Designing a minibinder against a succinylglutamate desuccinylase / aspartoacylase family protein

This site asks a binder to cover aromatic and aliphatic side chains in loops that also carry charged groups and backbone hydrogen-bonding partners. Covering the nonpolar surface must be balanced against satisfying the polar atoms beside it. The target is a succinylglutamate desuccinylase / aspartoacylase family protein from Methanobacteriaceae, possibly one domain of it. All structures and effects described here are a structural model's predictions, plausible but unverified by experiment.

Target sequence: MITFICISNLNNNSTILLGENESGKVTLEGPYGNPNSTNKIAVIIGVHPLEFKSHQSLLKYIKKYSNSLNSSYYVYIVDVTKNNEDFDKSRDNGQLLAQKFVVPDIMKKNYSITIDFHGHRAFYVEDNFIISPLNDNKSTEIAKDIVKNINGFELLNFVPATDDHPTSPEYVSIPILKSGIPSLIYETNIYQSQTIIDKFMLQFILNLDKINF

Starting binder, 94 residues: MEEYEKLDKKLRKIKKKLKKASKNKSGNNYLKLFKEVFRKISFAPSEEEAEGLINEFKERMKARGLSPDLIEEVDKLLRRKIKFVFLLGIHPDI

Predicted starting complex, target first:
């Protein structure tokens, strides 16, 4: 459920089907921003489909500011259709779709950074934060630079991998990180108003766009 | 969904009360200490260790003069979080 907010004057954006199965499909949209930039940023949405407030916010601002962004943005869209009304089952399906169709495509390309966008049901005292998986030094340095100017946006420097009930980092961000690409996870409390979620997302995108990779 | 919204409302209410109590006591940052324990519970390897974190936190708050009524409210919230963590795993929603 992605709202199309604004059509860029670039009009040469493409949508590519990366794959489809019984659980859903994955498409790649872009580039948005400056297509000639050496700063190529992969953003991932829809891995956990009921966290959609962050996905909608990201896509809104990438499209709205496409003509003024300095980096090149590539949007991986996971569209879960199987059990997409069930918070837990749909996230399992999205994680498998991303593992099968997103991660291998990212690994074939030379992205400067990958960011996976999520939301949470208030299990953390931090409302808005970014995770640097495995305390990776390069990912952590980039995350610090992004958030240093965003009041109320926290950095969590690790996510423990667990074999018992793996979460999205095991399927998506950690494999990408191990392939040599910096990898971050964006989290927002989904019970915040969309206005608050949008405020933090815009600040994040504008600060991300200032990073020299 | 409704259970998680209730948790969020209680969390916001308690954060406000702890912030107010912190302003009334020089050198006592109850909100900071609460945020630390609330985060640590998410990474506790067992329910027993999470309860130990709560008990340690309560003793620290008593020693710093936080009201018994507020300590009880915080205790109830932390124990409710323990149930969600150990039903859903160490990193829920990640």
């Amino acid at each position: 459920m992605i709202t199309f907010i604004c059509i860029s004057n670039l009009n040469n954006n493409s949508t590519i089907l990366l794959g489809e199965n019984e659980s859903g499909k994955v498409t790649l949209e872009g580039p948005y921003g400056n297509p000639n930039s050496t700063n190529k940023i992969a953003v991932i949405i829809g891995v956990h489909p009921l966290e959609f407030k962050s996905h909608q916010s990201l896509l809104k601002y990438i499209k709205k500011y496409s003509n003024s962004l300095n980096s090149s943005y590539y949007v991986y869209i996971v569209d879960v259709t199987k059990n997409n009304e069930d918070f837990d089952k749909s996230r399992d399906n999205g994680q498998l779709l991303a593992q099968k169709f997103v991660v291998p495509d990212i690994m074939k390309k030379n992205y400067s950074i990958t960011i996976d966008f999520h939301g949470h049901r208030a299990f953390y005292v931090e409302d808005n934060f970014i995770i640097s998986p495995l305390n990776d030094n390069k990912s952590t340095e980039i995350a610090k630079d992004i958030v240093k100017n965003i009041n109320g946006f926290e950095l969590l420097n690790f996510v423990p991998a667990t074999d018992d009930h793996p979460t999205s980092p095991e399927y998506v961000s950690i494999p990408i990180l191990k392939s040599g690409i910096p990898s971050l996870i964006y989290e927002t409390n989904i019970y915040q108003s969309q206005t608050i979620i949008d405020k933090f997302m815009l600040q994040f995108i504008l600060n991300l766009d200032k990073i020299n990779f | 969904m409704e259970e998680y919204e209730k948790l969020d409302k209680k969390l916001r209410k308690i954060k406000k009360k702890l912030k107010k109590a912190s302003k009334n006591k020089s050198g006592n940052n109850y909100l900071k200490l609460f945020k630390e324990v609330f985060r640590k519970i998410s990474f506790a390897p067992s329910e027993e260790e999470a309860e130990g974190l709560i008990n340690e936190f309560k003793e620290r708050m008593k020693a710093r003069g936080l009201s018994p009524d507020l300590i009880e409210e915080v205790d109830k919230l932390l124990r409710r979080k323990i149930k969600f963590v150990f039903l859903l795993g160490i990193h829920p929603d990640i």

The binder's first, second and fourth helices meet the target loop running from R121 to D127, and the first also lies against target Y191. The binder's tail, ending in D93 and I94, reaches target R91, R121 and S168. Each variant is made from, and compared with, the baseline, meaning the best design so far.

K81F is predicted to weaken binding. Binder K81, in the fourth helix, donates a hydrogen bond to the backbone of target F123. Phenylalanine cannot supply that bond, which may be why the model no longer places the binder with confidence.

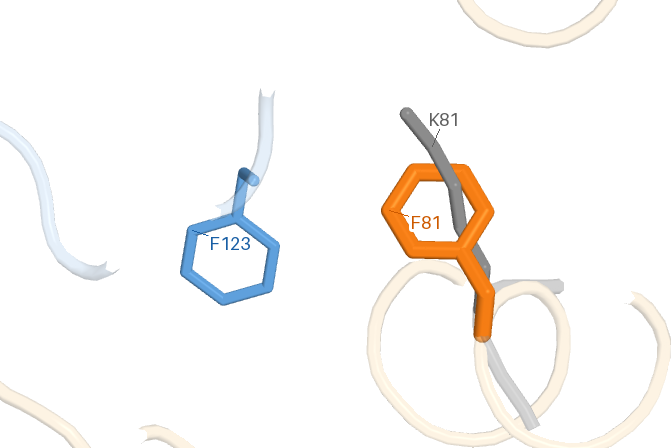
K81F beside target F123, laid onto the earlier design's pose, with the old side chain gray, the new one orange and target residues blue. Only one of the repeated predictions is pictured each time, with dashes for its possible hydrogen bonds; some don't hold up in repeat predictions, and the text doesn't count them.

E3D outperforms the baseline in silico and is carried forward. Neither acid holds a steady target contact from this spot near the binder's N-terminus. Elsewhere, binder I94 gains packing against target I185, while binder M1 loses a backbone hydrogen bond to target Y191. Any benefit of the shorter side chain seems indirect.

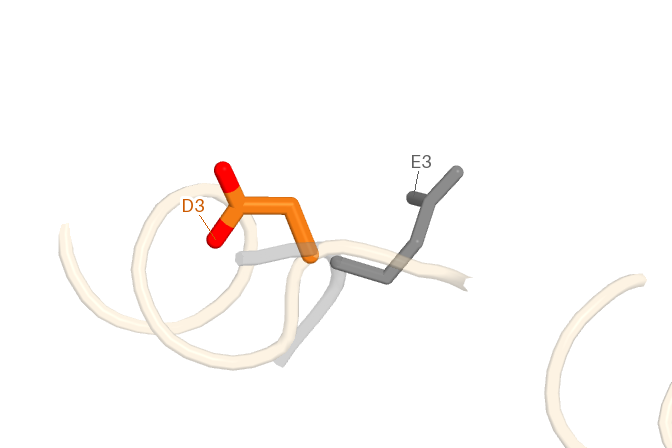
E3D, with no target residue close enough to be drawn.

With F34N, predicted binding is sharply reduced. Binder F34, in the second helix, only grazes target V125, yet the variant has no reliable docked position. Such a light contact hardly explains the loss, so the ring may also support the binder's own helical packing in a way that a small polar amide cannot.

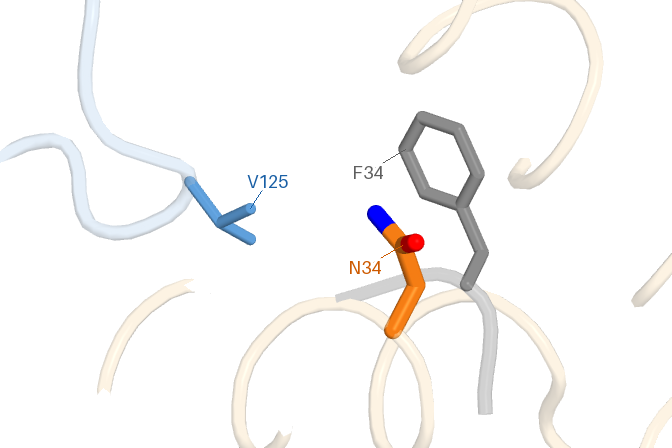
F34N near target V125.

E5D is predicted to impair binding severely. Binder E5, in the first helix, rests against target Y191, and with aspartate the model finds no convincing arrangement. The charge is the same, so the likelier causes are the lost methylene, which shortens the reach toward the ring, and aspartate's poorer fit to a helix.

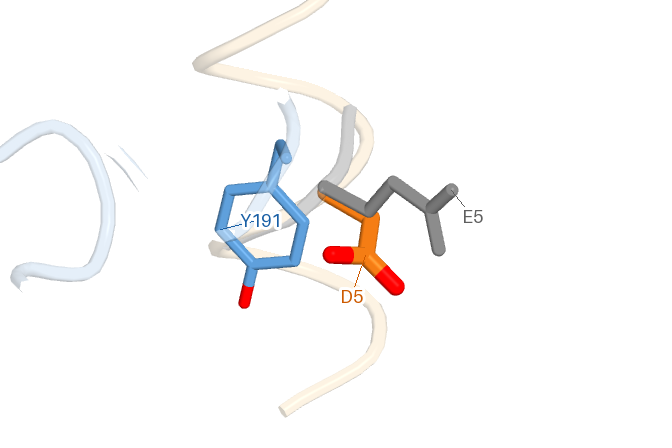
E5D beside target Y191, laid onto the earlier design's pose.

F34Q/R39F underperforms by a wide margin in silico. In the baseline, binder R39 in the second helix lies against target V125 and forms a salt bridge with target E126. The variant gives up both that charge and the ring at 34, and its placement is uncertain. Either replacement could be responsible.

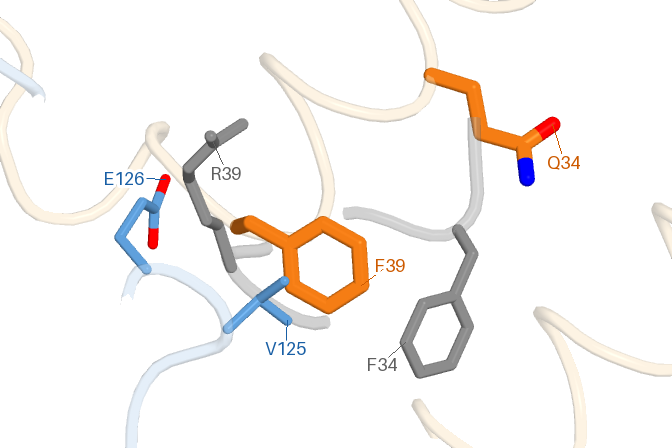
F34Q/R39F with target V125 and E126.

F34W is predicted to weaken binding greatly. Tryptophan keeps an aromatic ring near target V125, but the complex is again modelled without confidence. Together with the amide variants, this suggests that binder position 34 needs phenylalanine's particular size and shape as well as its nonpolar character.

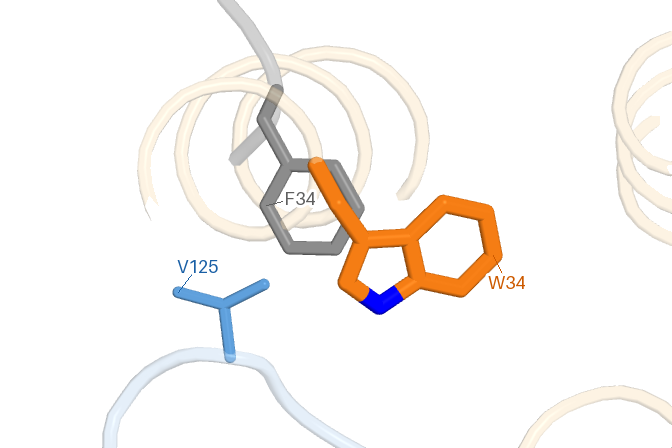
F34W near target V125.

For L11K, predicted binding falls steeply. Binder L11, in the first helix, packs against target V125, and the lysine variant has no dependable binding geometry. A charge probably pays a high price for shedding water in this nonpolar contact, even with target D127 nearby.

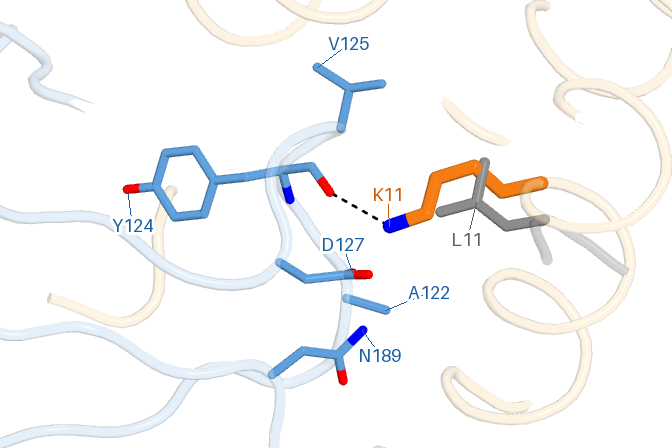
L11K among target A122, Y124, V125, D127 and N189.

Y4H/F86H is predicted to strengthen binding and joins E3D in the baseline. In the first helix, binder H4 packs against target R121 and Y191 just as the tyrosine does, so a smaller ring appears sufficient. Binder position 86, in the fourth helix, has no steady target contact with either residue. The contacts do not explain the gain, and neither replacement can be credited alone.

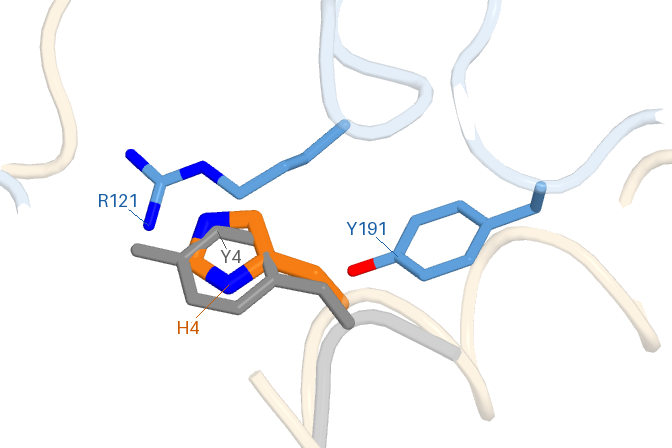
Y4H against target R121 and Y191.

F38Q/R39W is predicted to impair binding heavily. Binder F38, in the second helix, covers target V125, while binder R39 pairs with target E126. The variant makes the nonpolar partner polar and removes the charge from the other, and the model cannot dock it reliably. The two effects cannot be separated here.

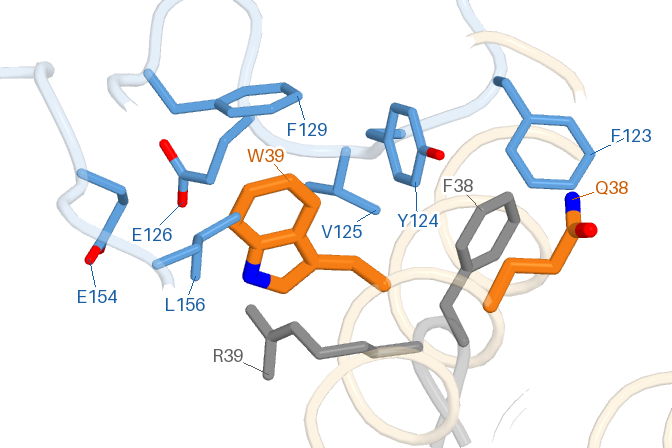
F38Q/R39W with target F123 to E126, F129, E154 and L156.

R39A underperforms in silico. Alanine loses the salt bridge to target E126 and makes no steady contact of its own. Binder F38 gains packing on target Y124, and binder I94 a backbone hydrogen bond to target S168, but these evidently do not compensate. This single replacement supports a role for the charge pair, which both double variants involving R39 also give up.

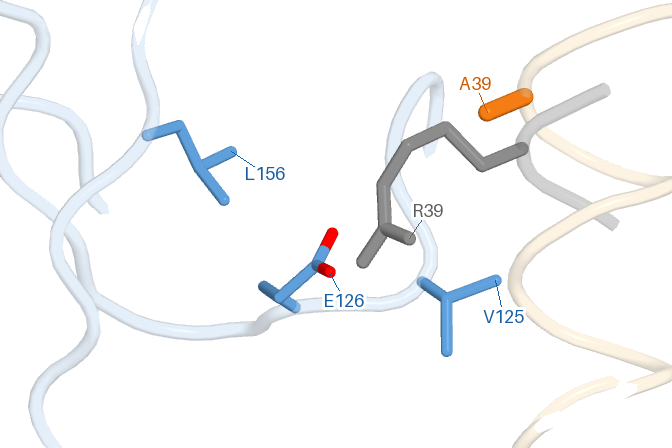
R39A near target V125, E126 and L156.

With H91K, predicted binding is improved, and the lysine is kept. In the binder's tail, H91 packs against target H165 and hydrogen-bonds to it. Lysine retains the packing and trades the hydrogen bond for a salt bridge with target D164, an acid that suits its long, positively charged side chain. Binder V85 also gains contact with target F123, binder D93 a backbone hydrogen bond to target H48, and binder I94 packing on target T167. The new charge pair may help seat the whole tail.

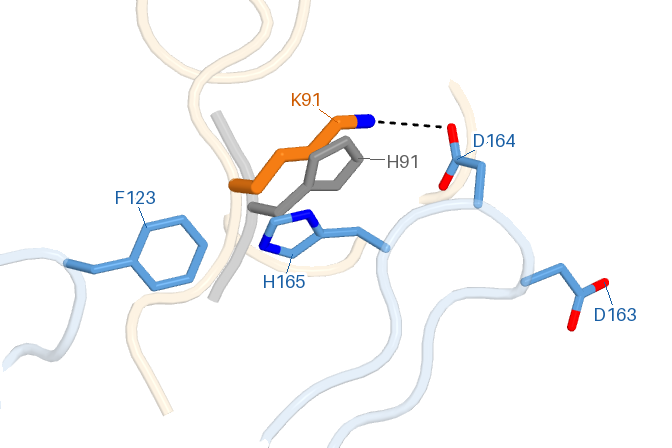
H91K with target F123, D163, D164 and H165.

D8F is predicted to weaken binding. Binder D8, in the first helix, packs on target A122 and Y191 and hydrogen-bonds to target N189, though it sits close to the like charge of target D127. Phenylalanine removes that repulsion and packs on target N189, Y191 and Q192, but loses the hydrogen bond and the A122 contact. The salt bridge from binder R12 to target D127 also disappears, as does a backbone hydrogen bond from binder P92 to target R91. The polar network around position 8 seems worth more than the ring's added surface.

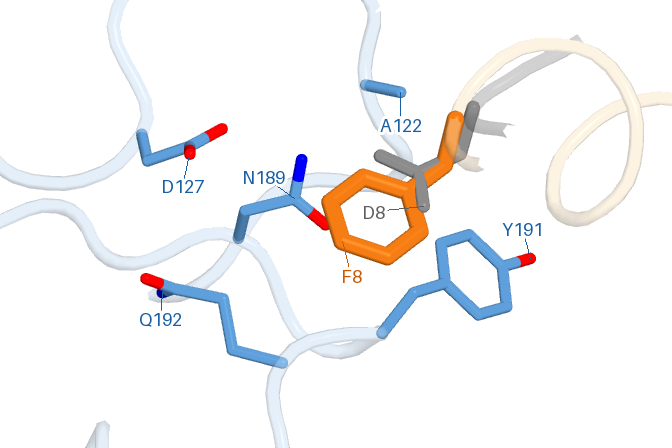
D8F among target A122, D127, N189, Y191 and Q192.

D8F/N28Q also underperforms the baseline in silico. The phenylalanine makes the same contacts, the same bonds from binder R12 and P92 are lost, and binder I94 leaves target T167. Binder position 28, in a loop, has no steady target contact as either amide, and lengthening it does not rescue D8F.

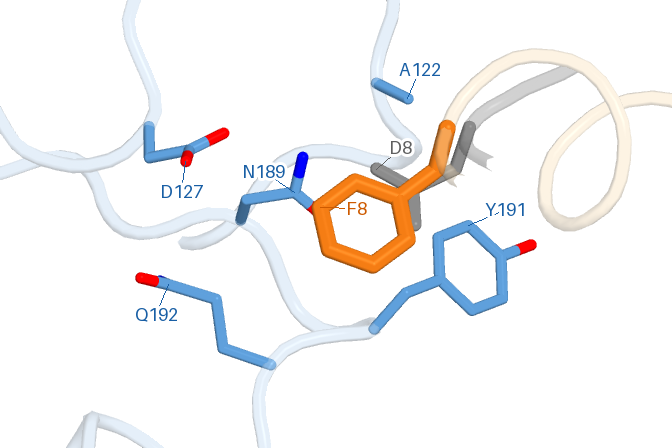
The D8F replacement of D8F/N28Q, with target A122, D127, N189, Y191 and Q192.

I90L is predicted to impair binding. Binder I90, in the tail, brushes target F123, whereas leucine has no steady contact. Binder M1 regains its backbone hydrogen bond to target Y191, without offsetting the loss. Isoleucine's branching close to the backbone may help shape the tail, although the contacts offer little evidence.

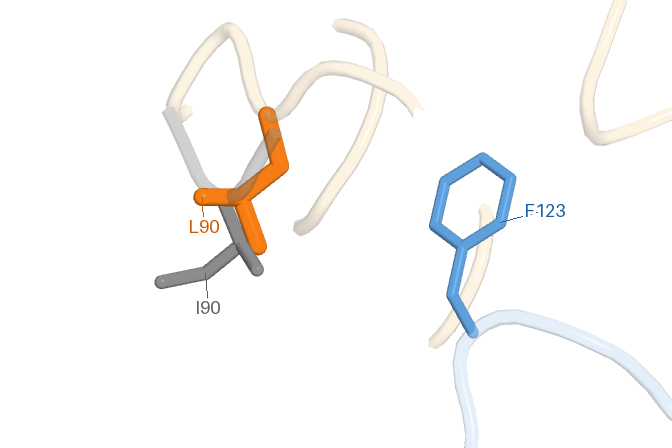
I90L near target F123.

G52A leaves predicted binding essentially unchanged and is not adopted. This position in the binder's third helix holds no steady target contact before or after. Alanine generally favors a helix more than glycine does, but no benefit shows here. The backbone hydrogen bond from binder P92 to target R91 drops out at little apparent cost.

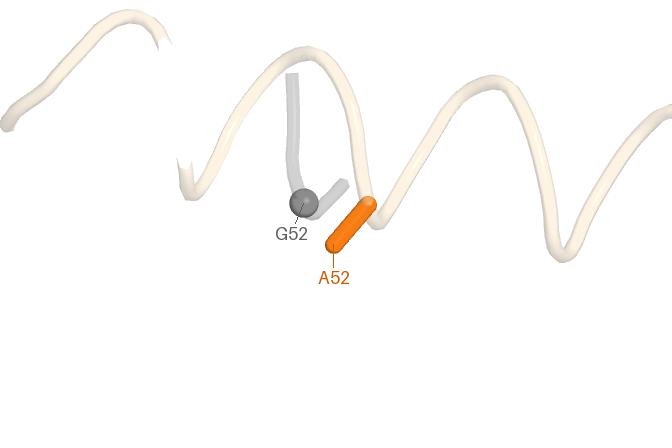
G52A, with no target residue close enough to be drawn.

K32E performs about the same as the baseline in silico, so the lysine stays. Neither residue at this second-helix position steadily engages the target, which probably explains why reversing the charge is tolerated. Backbone hydrogen bonds from binder P92 to target R91 and from binder D93 to target H48 are lost, suggesting that these particular bonds are not decisive.

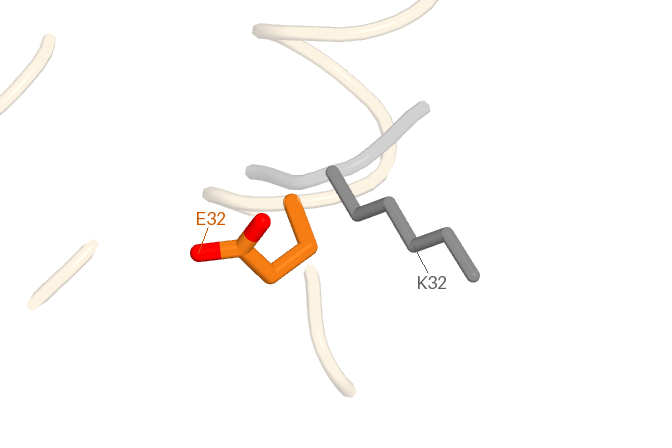
K32E, with no target residue close enough to be drawn.

K81F, now made on the updated baseline, is predicted to weaken binding drastically. Binder K81 still hydrogen-bonds to the backbone of target F123, and phenylalanine again leaves the binder without a trustworthy placement. The accumulated replacements do not appear to make this lysine dispensable.

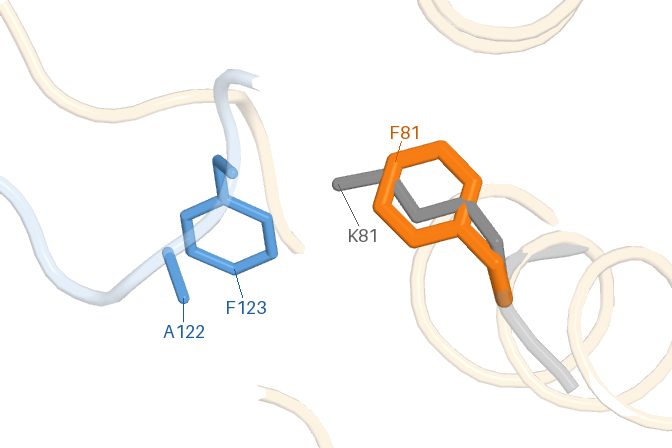
K81F beside target A122 and F123.

The best design overall carries E3D/Y4H/F86H/H91K. It far outperforms the starting binder in silico, and its interface is modelled with confidence.

Final binder: MEDHEKLDKKLRKIKKKLKKASKNKSGNNYLKLFKEVFRKISFAPSEEEAEGLINEFKERMKARGLSPDLIEEVDKLLRRKIKFVHLLGIKPDI

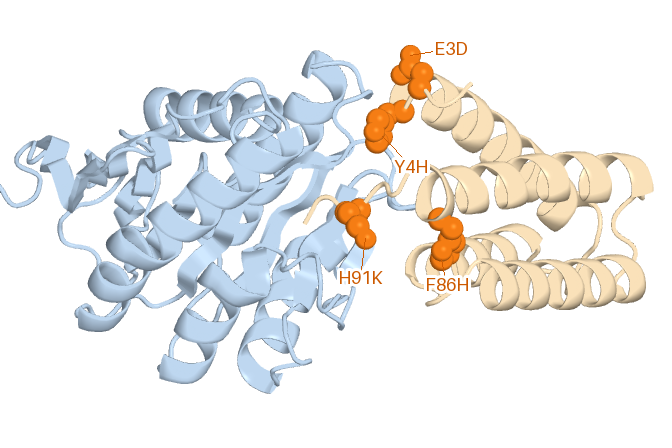
The whole final complex, with the target pale blue, the binder pale orange and the side chains that differ from the start as orange spheres.

The predictions favor a nonpolar cluster around target V125, made from binder L11, F34 and F38, with phenylalanine specifically at 34. Around it they favor matched polar partners: binder R39 for target E126, K81 for the backbone of target F123, and K91 for target D164. Near target Y191, binder position 5 does better with glutamate than aspartate, position 8 suits a small hydrogen-bonding residue directed at target N189, and position 4 accommodates either histidine or tyrosine.

In the final model, binder R12 and K15 also pair with target D127, and binder K35 with target E154, while binder S42, F43 and V85 cover target F123. Binder D93 forms a salt bridge with target R121, and binder I94 nestles among target Y124, I131, T167 and P169. None of these binder positions is varied, so their importance is inferred from contacts alone.

The predictions argue against putting polar or charged groups in the V125 cluster, and against trading salt bridges or hydrogen bonds for aromatic bulk. Even conservative replacements at binder positions 5, 34 and 90 reduce predicted binding, so side-chain length and shape deserve as much care here as charge.